# A nanobody against a Ligilactobacillus salivarius glycosyltransferase

The nanobody covers a patch made of the end of a helix, a neighboring strand and the adjoining loops, mostly using its CDR3. The target is a glycosyltransferase family A protein from Ligilactobacillus salivarius, possibly a single domain of it.

Target sequence: MEGKISVIVLAHGDEKELIRCVDRILNQNYKDYELVVVSTYRNLELEEKANNNDLMTLYVRDVDKLEELRAYALNKADGDRVLFVEPNDFLIDE

Starting nanobody: QVQLVESGGGLVQAGDSLRVSCAGSGFTSKIYFMGWFRQAPGKEREFVASITRDGSTDYADSVRGRFTISRDNAESMMYLQMNSLKPEDTAVYYCAATNVPFESAREQSLFAYWGQGTQVTVSS

Modelled complex:
């Protein structure tokens, strides 16, 4: 039985692609989800979005390894199902 | 919109206690960190205490053992119990908050929302 979806974005790579990815997710018509963004660095635009949008939670953690970052994000996700979205995948993913 | 309003400031004598409060409204249930900062005349705003949504606390060394921060998530309230007050505690006390669960929250740049401040004056 399907329930709430946790959309996870691991913030890495190009900032422009990351911001566009986040904006696309937040602009979806379907609103029964949470967006979890985990970043290894501070980003003021992401912080502003997280503070102004109830669907988004931003974690900033100094972690070197991708698998640790993924594990951290999974531990923080509250949804019944999890969907990982890469910043450069947002143009194909609906 | 998140709004923060402090209350409970006043004039007290050295050695007295005082409790200041911060009332939140808006989407305060998502607020992860709440904290107190203070600014004495001619000085930079400085960290006093912070508390997470889960109740974990942090204190500036100058107030540790004398001040206690607490939070009532159901009522969207935060409190600062200030005991053994000193003239050096004289300042405007500001309530602050952020939705972002940073690992620690001692710097004012980490906080998105701010109250107007409440004056605490401790006479010698």

Every structure and outcome here is computed, and none has been checked by experiment. Numbering runs sequentially along each chain and follows no antibody scheme. All replacements are in the binder, and each design is built from, and compared with, the best design so far.

## The middle of CDR3

The first design is Val100→Asn, replacing a valine that rests against Leu58 on the target's strand. From what the model says, this likely diminishes binding a great deal. No reliable bound arrangement emerges, so valine stays. A polar amide is probably a poor partner for leucine, since it sheds water without gaining a hydrogen bond.

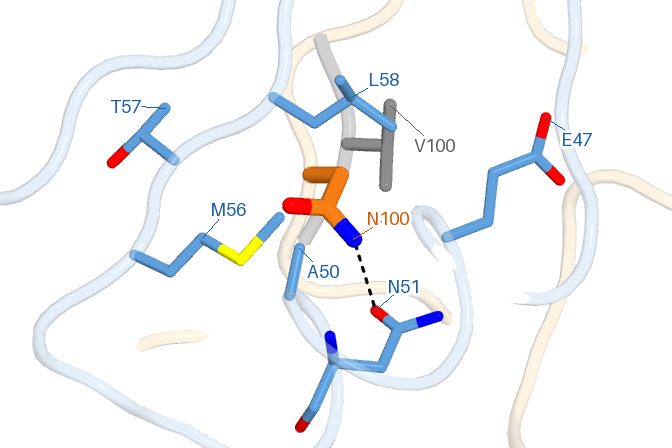
Val100→Asn near target Glu47, Asn51 and Leu58, with the old side chain gray, the new one orange and target residues blue. Throughout, dashed lines are the polar contacts of just the one model drawn; the discussion ignores those that don't recur across predictions.

Binder Phe102 lies against Glu47 on the target's helix and Val60 on its strand. Introducing Phe102→Lys is predicted to lower binding sharply. The model cannot place this binder with confidence, and the replacement is dropped. Lysine could in principle pair with the glutamate, but that apparently does not make up for losing the ring.

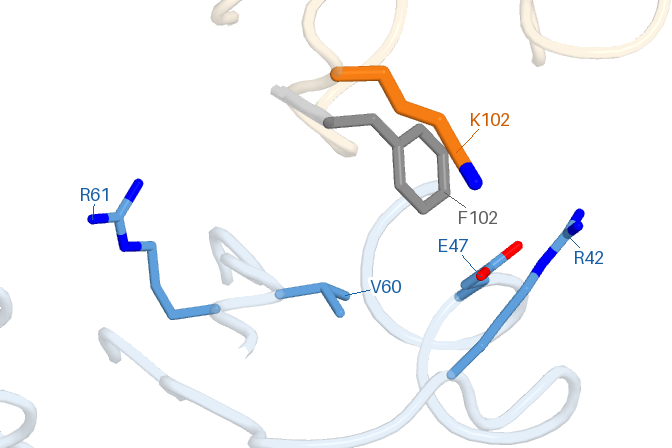
Phe102→Lys beside target Arg42, Glu47, Val60 and Arg61.

Binder Asn99 sits against target Asn51, with hydrogen bonds involving each residue's backbone. Were the binder to take on Asn99→Lys, the expected result would be a large improvement in binding. Lysine keeps those interactions and adds a salt bridge to target Asp54. Its length and positive charge seem well matched to that acidic loop residue, and this becomes the best design so far.

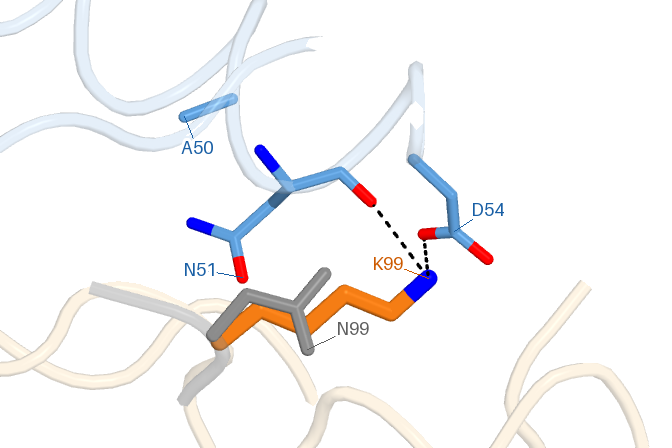
Asn99→Lys with target Ala50, Asn51 and Asp54.

If you make Phe102→Ile, swapping the ring on target Glu47 and Val60 for a branched aliphatic group, predicted binding goes far down. There is no trustworthy pose, and phenylalanine is retained. Hydrophobicity alone does not appear to be enough here.

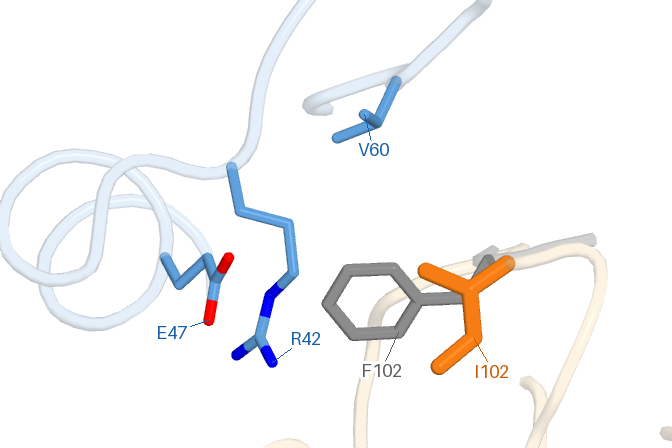
Phe102→Ile, laid onto the earlier design's pose, near target Arg42, Glu47 and Val60.

## The flanks of CDR3 and the CDR1 contact

Ser109→Tyr replaces a serine that hydrogen-bonds to target Arg42 through both its backbone and its side chain. The model says this likely weakens binding greatly. Tyrosine only grazes the arginine, and the hydrogen bonds are gone. It still has a hydroxyl, but presumably holds it too far out to do the same job. Serine stays.

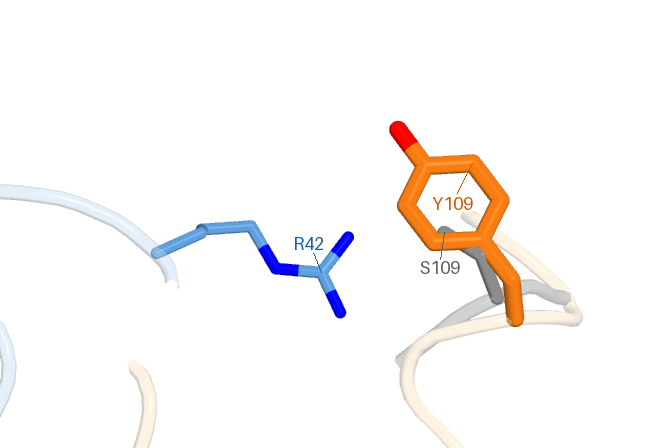
Ser109→Tyr beside target Arg42.

In CDR1, Lys30 now leans on target Asp54 and hydrogen-bonds to that residue's backbone and to target Thr57. Introducing Lys30→Arg should leave predicted binding about where it is. Arginine keeps these contacts and also bonds to the backbone of target Met56. Either long, basic hydrogen-bond donor seems to serve, and with no clear gain, lysine is kept.

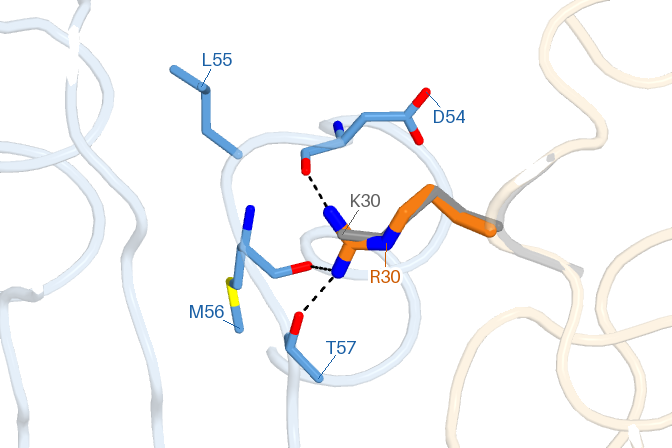
Lys30→Arg along target Asp54, Leu55, Met56 and Thr57.

Were the binder to take on Phe102→Ser, trading the ring against target Glu47 and Val60 for a small polar group, the modelled result would be a heavy loss of binding. No convincing complex forms, and the design is set aside. Serine likely leaves most of the ring's space empty.

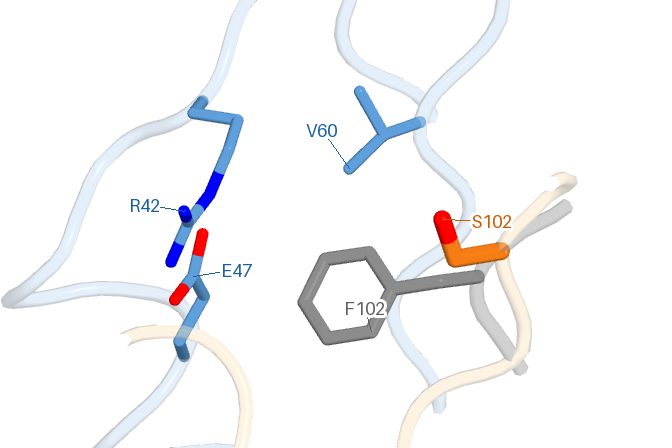
Phe102→Ser, laid onto the earlier design's pose, near target Arg42, Glu47 and Val60.

Binder Tyr113 touches target Asn51 and hydrogen-bonds to its backbone. If you make Tyr113→Met, computed binding more or less stays put. Methionine loses the hydrogen bond and only brushes Asn51, which suggests that the tyrosine's contact contributes little. The replacement is not carried forward.

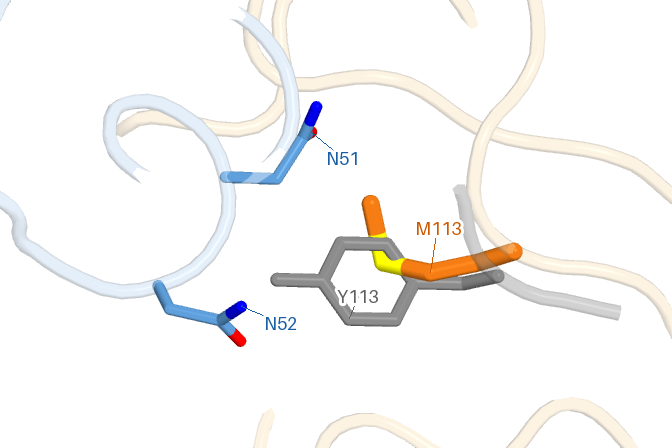
Tyr113→Met next to target Asn51 and Asn52.

Thr98→Gln lengthens another binder side chain that hydrogen-bonds to target Asn51. Going by the model, binding likely falls a long way. Glutamine still makes the bond, and binder Phe102 gains contact with target Arg42. However, binder Pro101 comes away from target Thr57, and binder Ala112 from Asn51. The longer side chain may shift how the loop sits, so that keeping the bond does not keep the fit. Threonine stays.

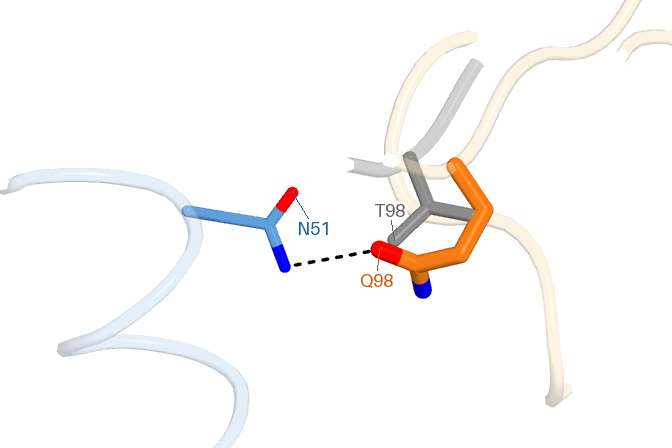
Thr98→Gln beside target Asn51.

Introducing Ser109→Arg, in place of the serine hydrogen-bonded to target Arg42, is expected to lower binding severely. The model finds no dependable pose, and this design is dropped too. Facing one arginine with another invites repulsion, though the tyrosine result suggests that bulk and the loss of a short hydroxyl side chain could be enough.

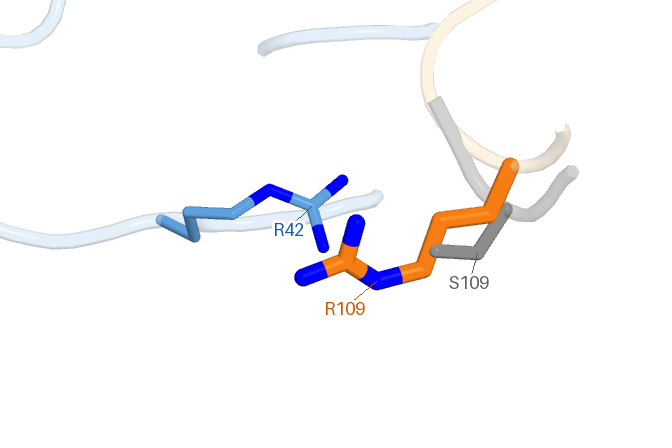
Ser109→Arg with target Arg42.

## The helix face and the groove beside it

Binder Ala112 touches only Asn51 on the target's helix. Were the binder to take on Ala112→Phe, the predicted result would be an improvement in binding. The ring extends the contact to target Glu48 and Asn52. Polar side chains still offer carbon atoms and flat amide faces for a ring to lie on, which probably explains the gain. The best design so far now carries Lys99 and Phe112.

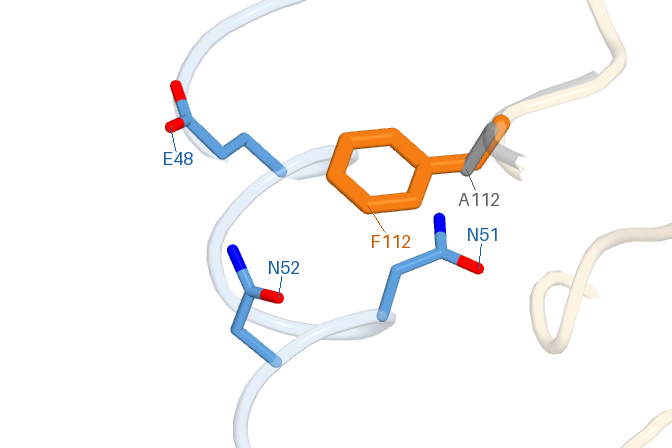
Ala112→Phe against target Glu48, Asn51 and Asn52.

Binder Lys99 hydrogen-bonds to target Asn51 and forms the salt bridge to target Asp54. If you make Lys99→Phe, modelled binding goes down steeply. The complex can no longer be predicted with confidence, so lysine remains. The missing salt bridge is unlikely to be the whole reason, since asparagine gave a pose without it. A rigid ring with no hydrogen-bonding group probably just fits this polar spot badly.

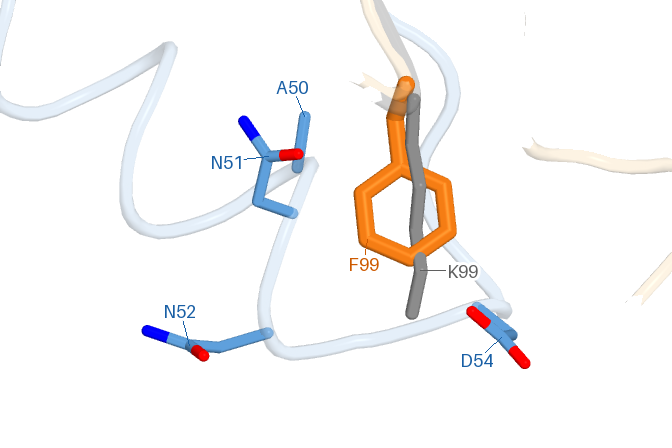
Lys99→Phe, laid onto the earlier design's pose, near target Ala50, Asn51, Asn52 and Asp54.

Phe102→Leu puts a fairly similar hydrophobic side chain where the ring meets target Glu47 and Val60. From what the model says, it likely diminishes binding drastically. Again no credible pose appears, and phenylalanine is kept. With leucine faring like isoleucine, the ring's reach and flat shape look like the features that matter.

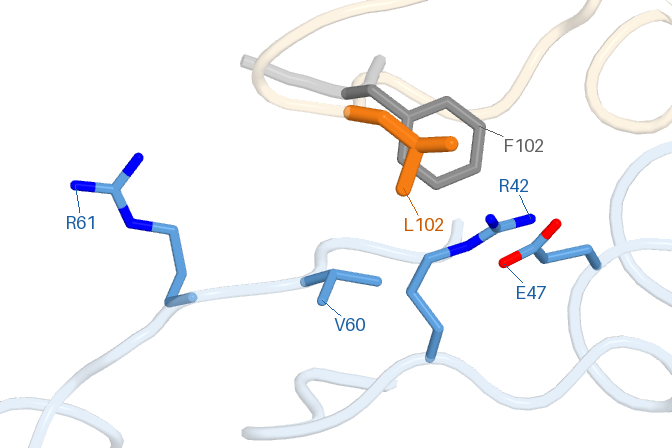
Phe102→Leu among target Arg42, Glu47, Val60 and Arg61.

Introducing Phe112→Ser, which removes the ring lying across target Glu48, Asn51 and Asn52, is predicted to lower binding. Serine touches Asn51 and hydrogen-bonds to it, but does not reach the other helix residues. Broad coverage seems to be worth more here than an exposed hydrogen bond, so Phe112 stays.

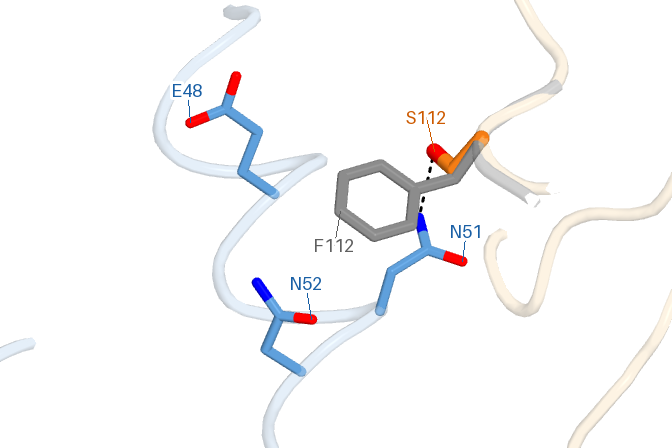
Phe112→Ser with target Glu48, Asn51 and Asn52.

Phe102→Lys comes up again, now with Lys99 and Phe112 in place and the ring still on target Glu47 and Val60. Were this binder to take it on, the expected result would be a major loss of binding. As before, the pose is unreliable and the replacement is discarded. The gains elsewhere apparently cannot cover for the ring.

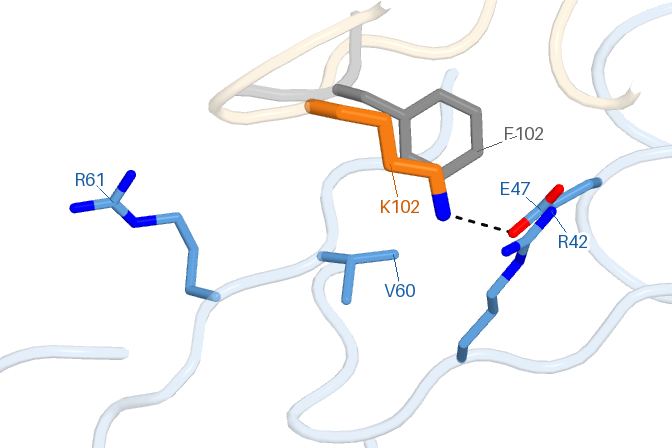
Phe102→Lys in the newer background, beside target Arg42, Glu47, Val60 and Arg61.

Binder Val100 now touches target Glu47 as well as Leu58, spanning helix and strand. If you make Val100→Ser, predicted binding drops a long way. The model settles on no firm pose, and valine is retained. Like asparagine, serine probably lacks the nonpolar surface this groove calls for.

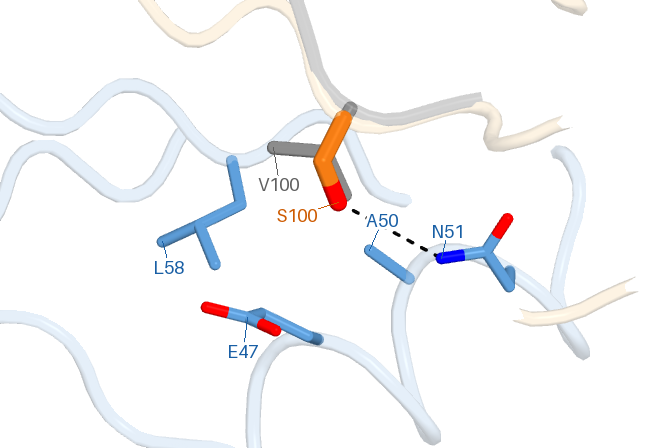
Val100→Ser near target Glu47, Ala50, Asn51 and Leu58.

## The strand edge and its surroundings

Pro101→Val replaces a proline that rests on target Thr57 and Tyr59 and hydrogen-bonds through its backbone to target Arg61. The model says this likely enhances binding. Valine keeps the Tyr59 contact, gives up those to Thr57 and Arg61, and forms backbone-to-backbone hydrogen bonds with target Leu58 and Val60. Nearby, binder Phe102 picks up target Arg42, and binder Glu103 bonds to the backbone of target Asp62.

Proline has no backbone NH to donate, whereas valine has one and favors an extended conformation. That plausibly lets CDR3 pair with the target's strand as in a β-sheet. Val101 joins the best design so far.

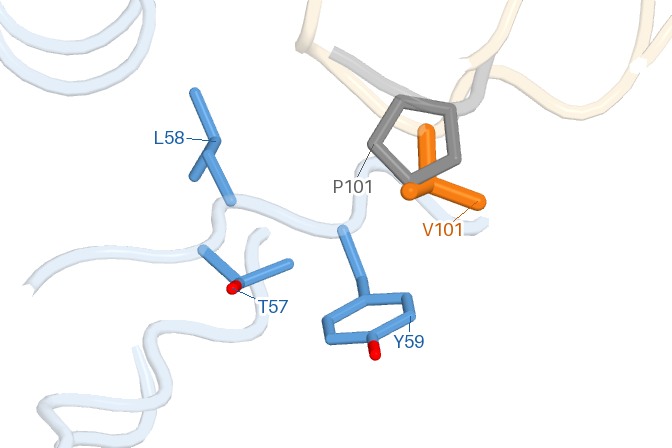
Pro101→Val along target Thr57, Leu58 and Tyr59.

In CDR1, Phe27 makes only glancing contact with target Asp54. Introducing Phe27→Met is expected to leave binding essentially intact. Methionine sits more fully against the aspartate, but a nonpolar touch on a charged residue at the rim probably adds little. The replacement is not adopted.

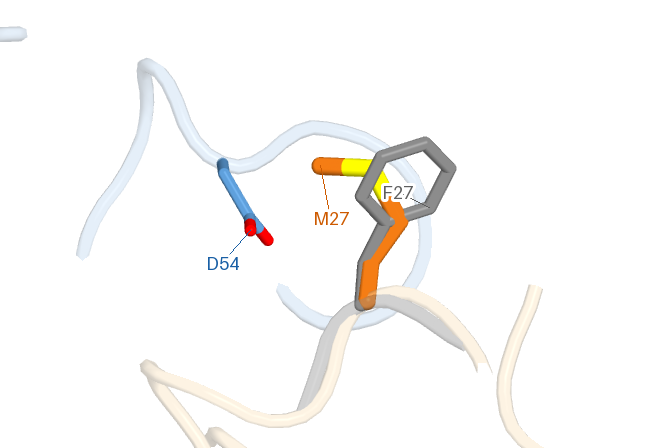
Phe27→Met beside target Asp54.

Were the binder to take on Val100→Tyr, enlarging the residue between target Glu47 and Leu58, the computed result would be a large loss of binding. No well-defined complex is predicted, and valine stays. Tyrosine is probably too big for the space. Together with asparagine and serine, it points to a site that needs something both compact and nonpolar.

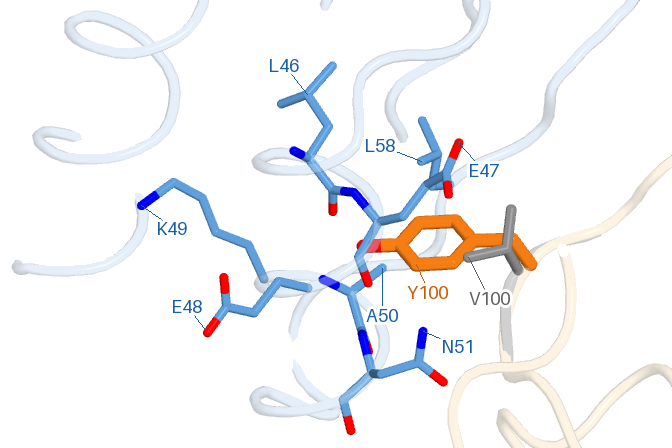
Val100→Tyr, laid onto the earlier design's pose, near target Glu47, Ala50, Asn51 and Leu58.

## The whole interface

The best design overall carries Asn99→Lys, Pro101→Val and Ala112→Phe. Its interface is modelled with confidence, and it is predicted to bind far better than the starting nanobody.

Final nanobody: QVQLVESGGGLVQAGDSLRVSCAGSGFTSKIYFMGWFRQAPGKEREFVASITRDGSTDYADSVRGRFTISRDNAESMMYLQMNSLKPEDTAVYYCAATKVVFESAREQSLFFYWGQGTQVTVSS

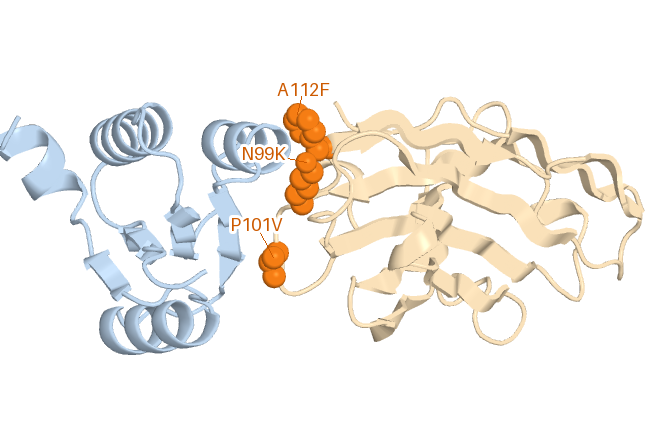
The whole final complex, with the target pale blue, the binder pale orange and side chains that differ from the start shown as orange spheres.

The predictions favor an interface carried by binder positions 99 to 102. Position 99 does best with a long, positive side chain that reaches target Asp54 while holding on to Asn51. Position 100 wants a compact hydrophobe against target Leu58, and position 101 a strand-friendly residue whose backbone can pair with target Leu58 and Val60. Position 102 wants phenylalanine against target Arg42, Glu47 and Val60, as none of the substitutes tried holds up.

Around that core, the predictions favor a broad ring at 112 over the target's helix, and short hydroxyl side chains at 98 and 109, facing target Asn51 and Arg42 respectively. The rim is more forgiving, accepting arginine at 30 and methionine at 27 or 113 with little predicted change.

They argue against longer side chains at 98 or 109, a ring at 99, polar or bulky residues at 100, proline at 101, and giving up the rings at 102 or 112.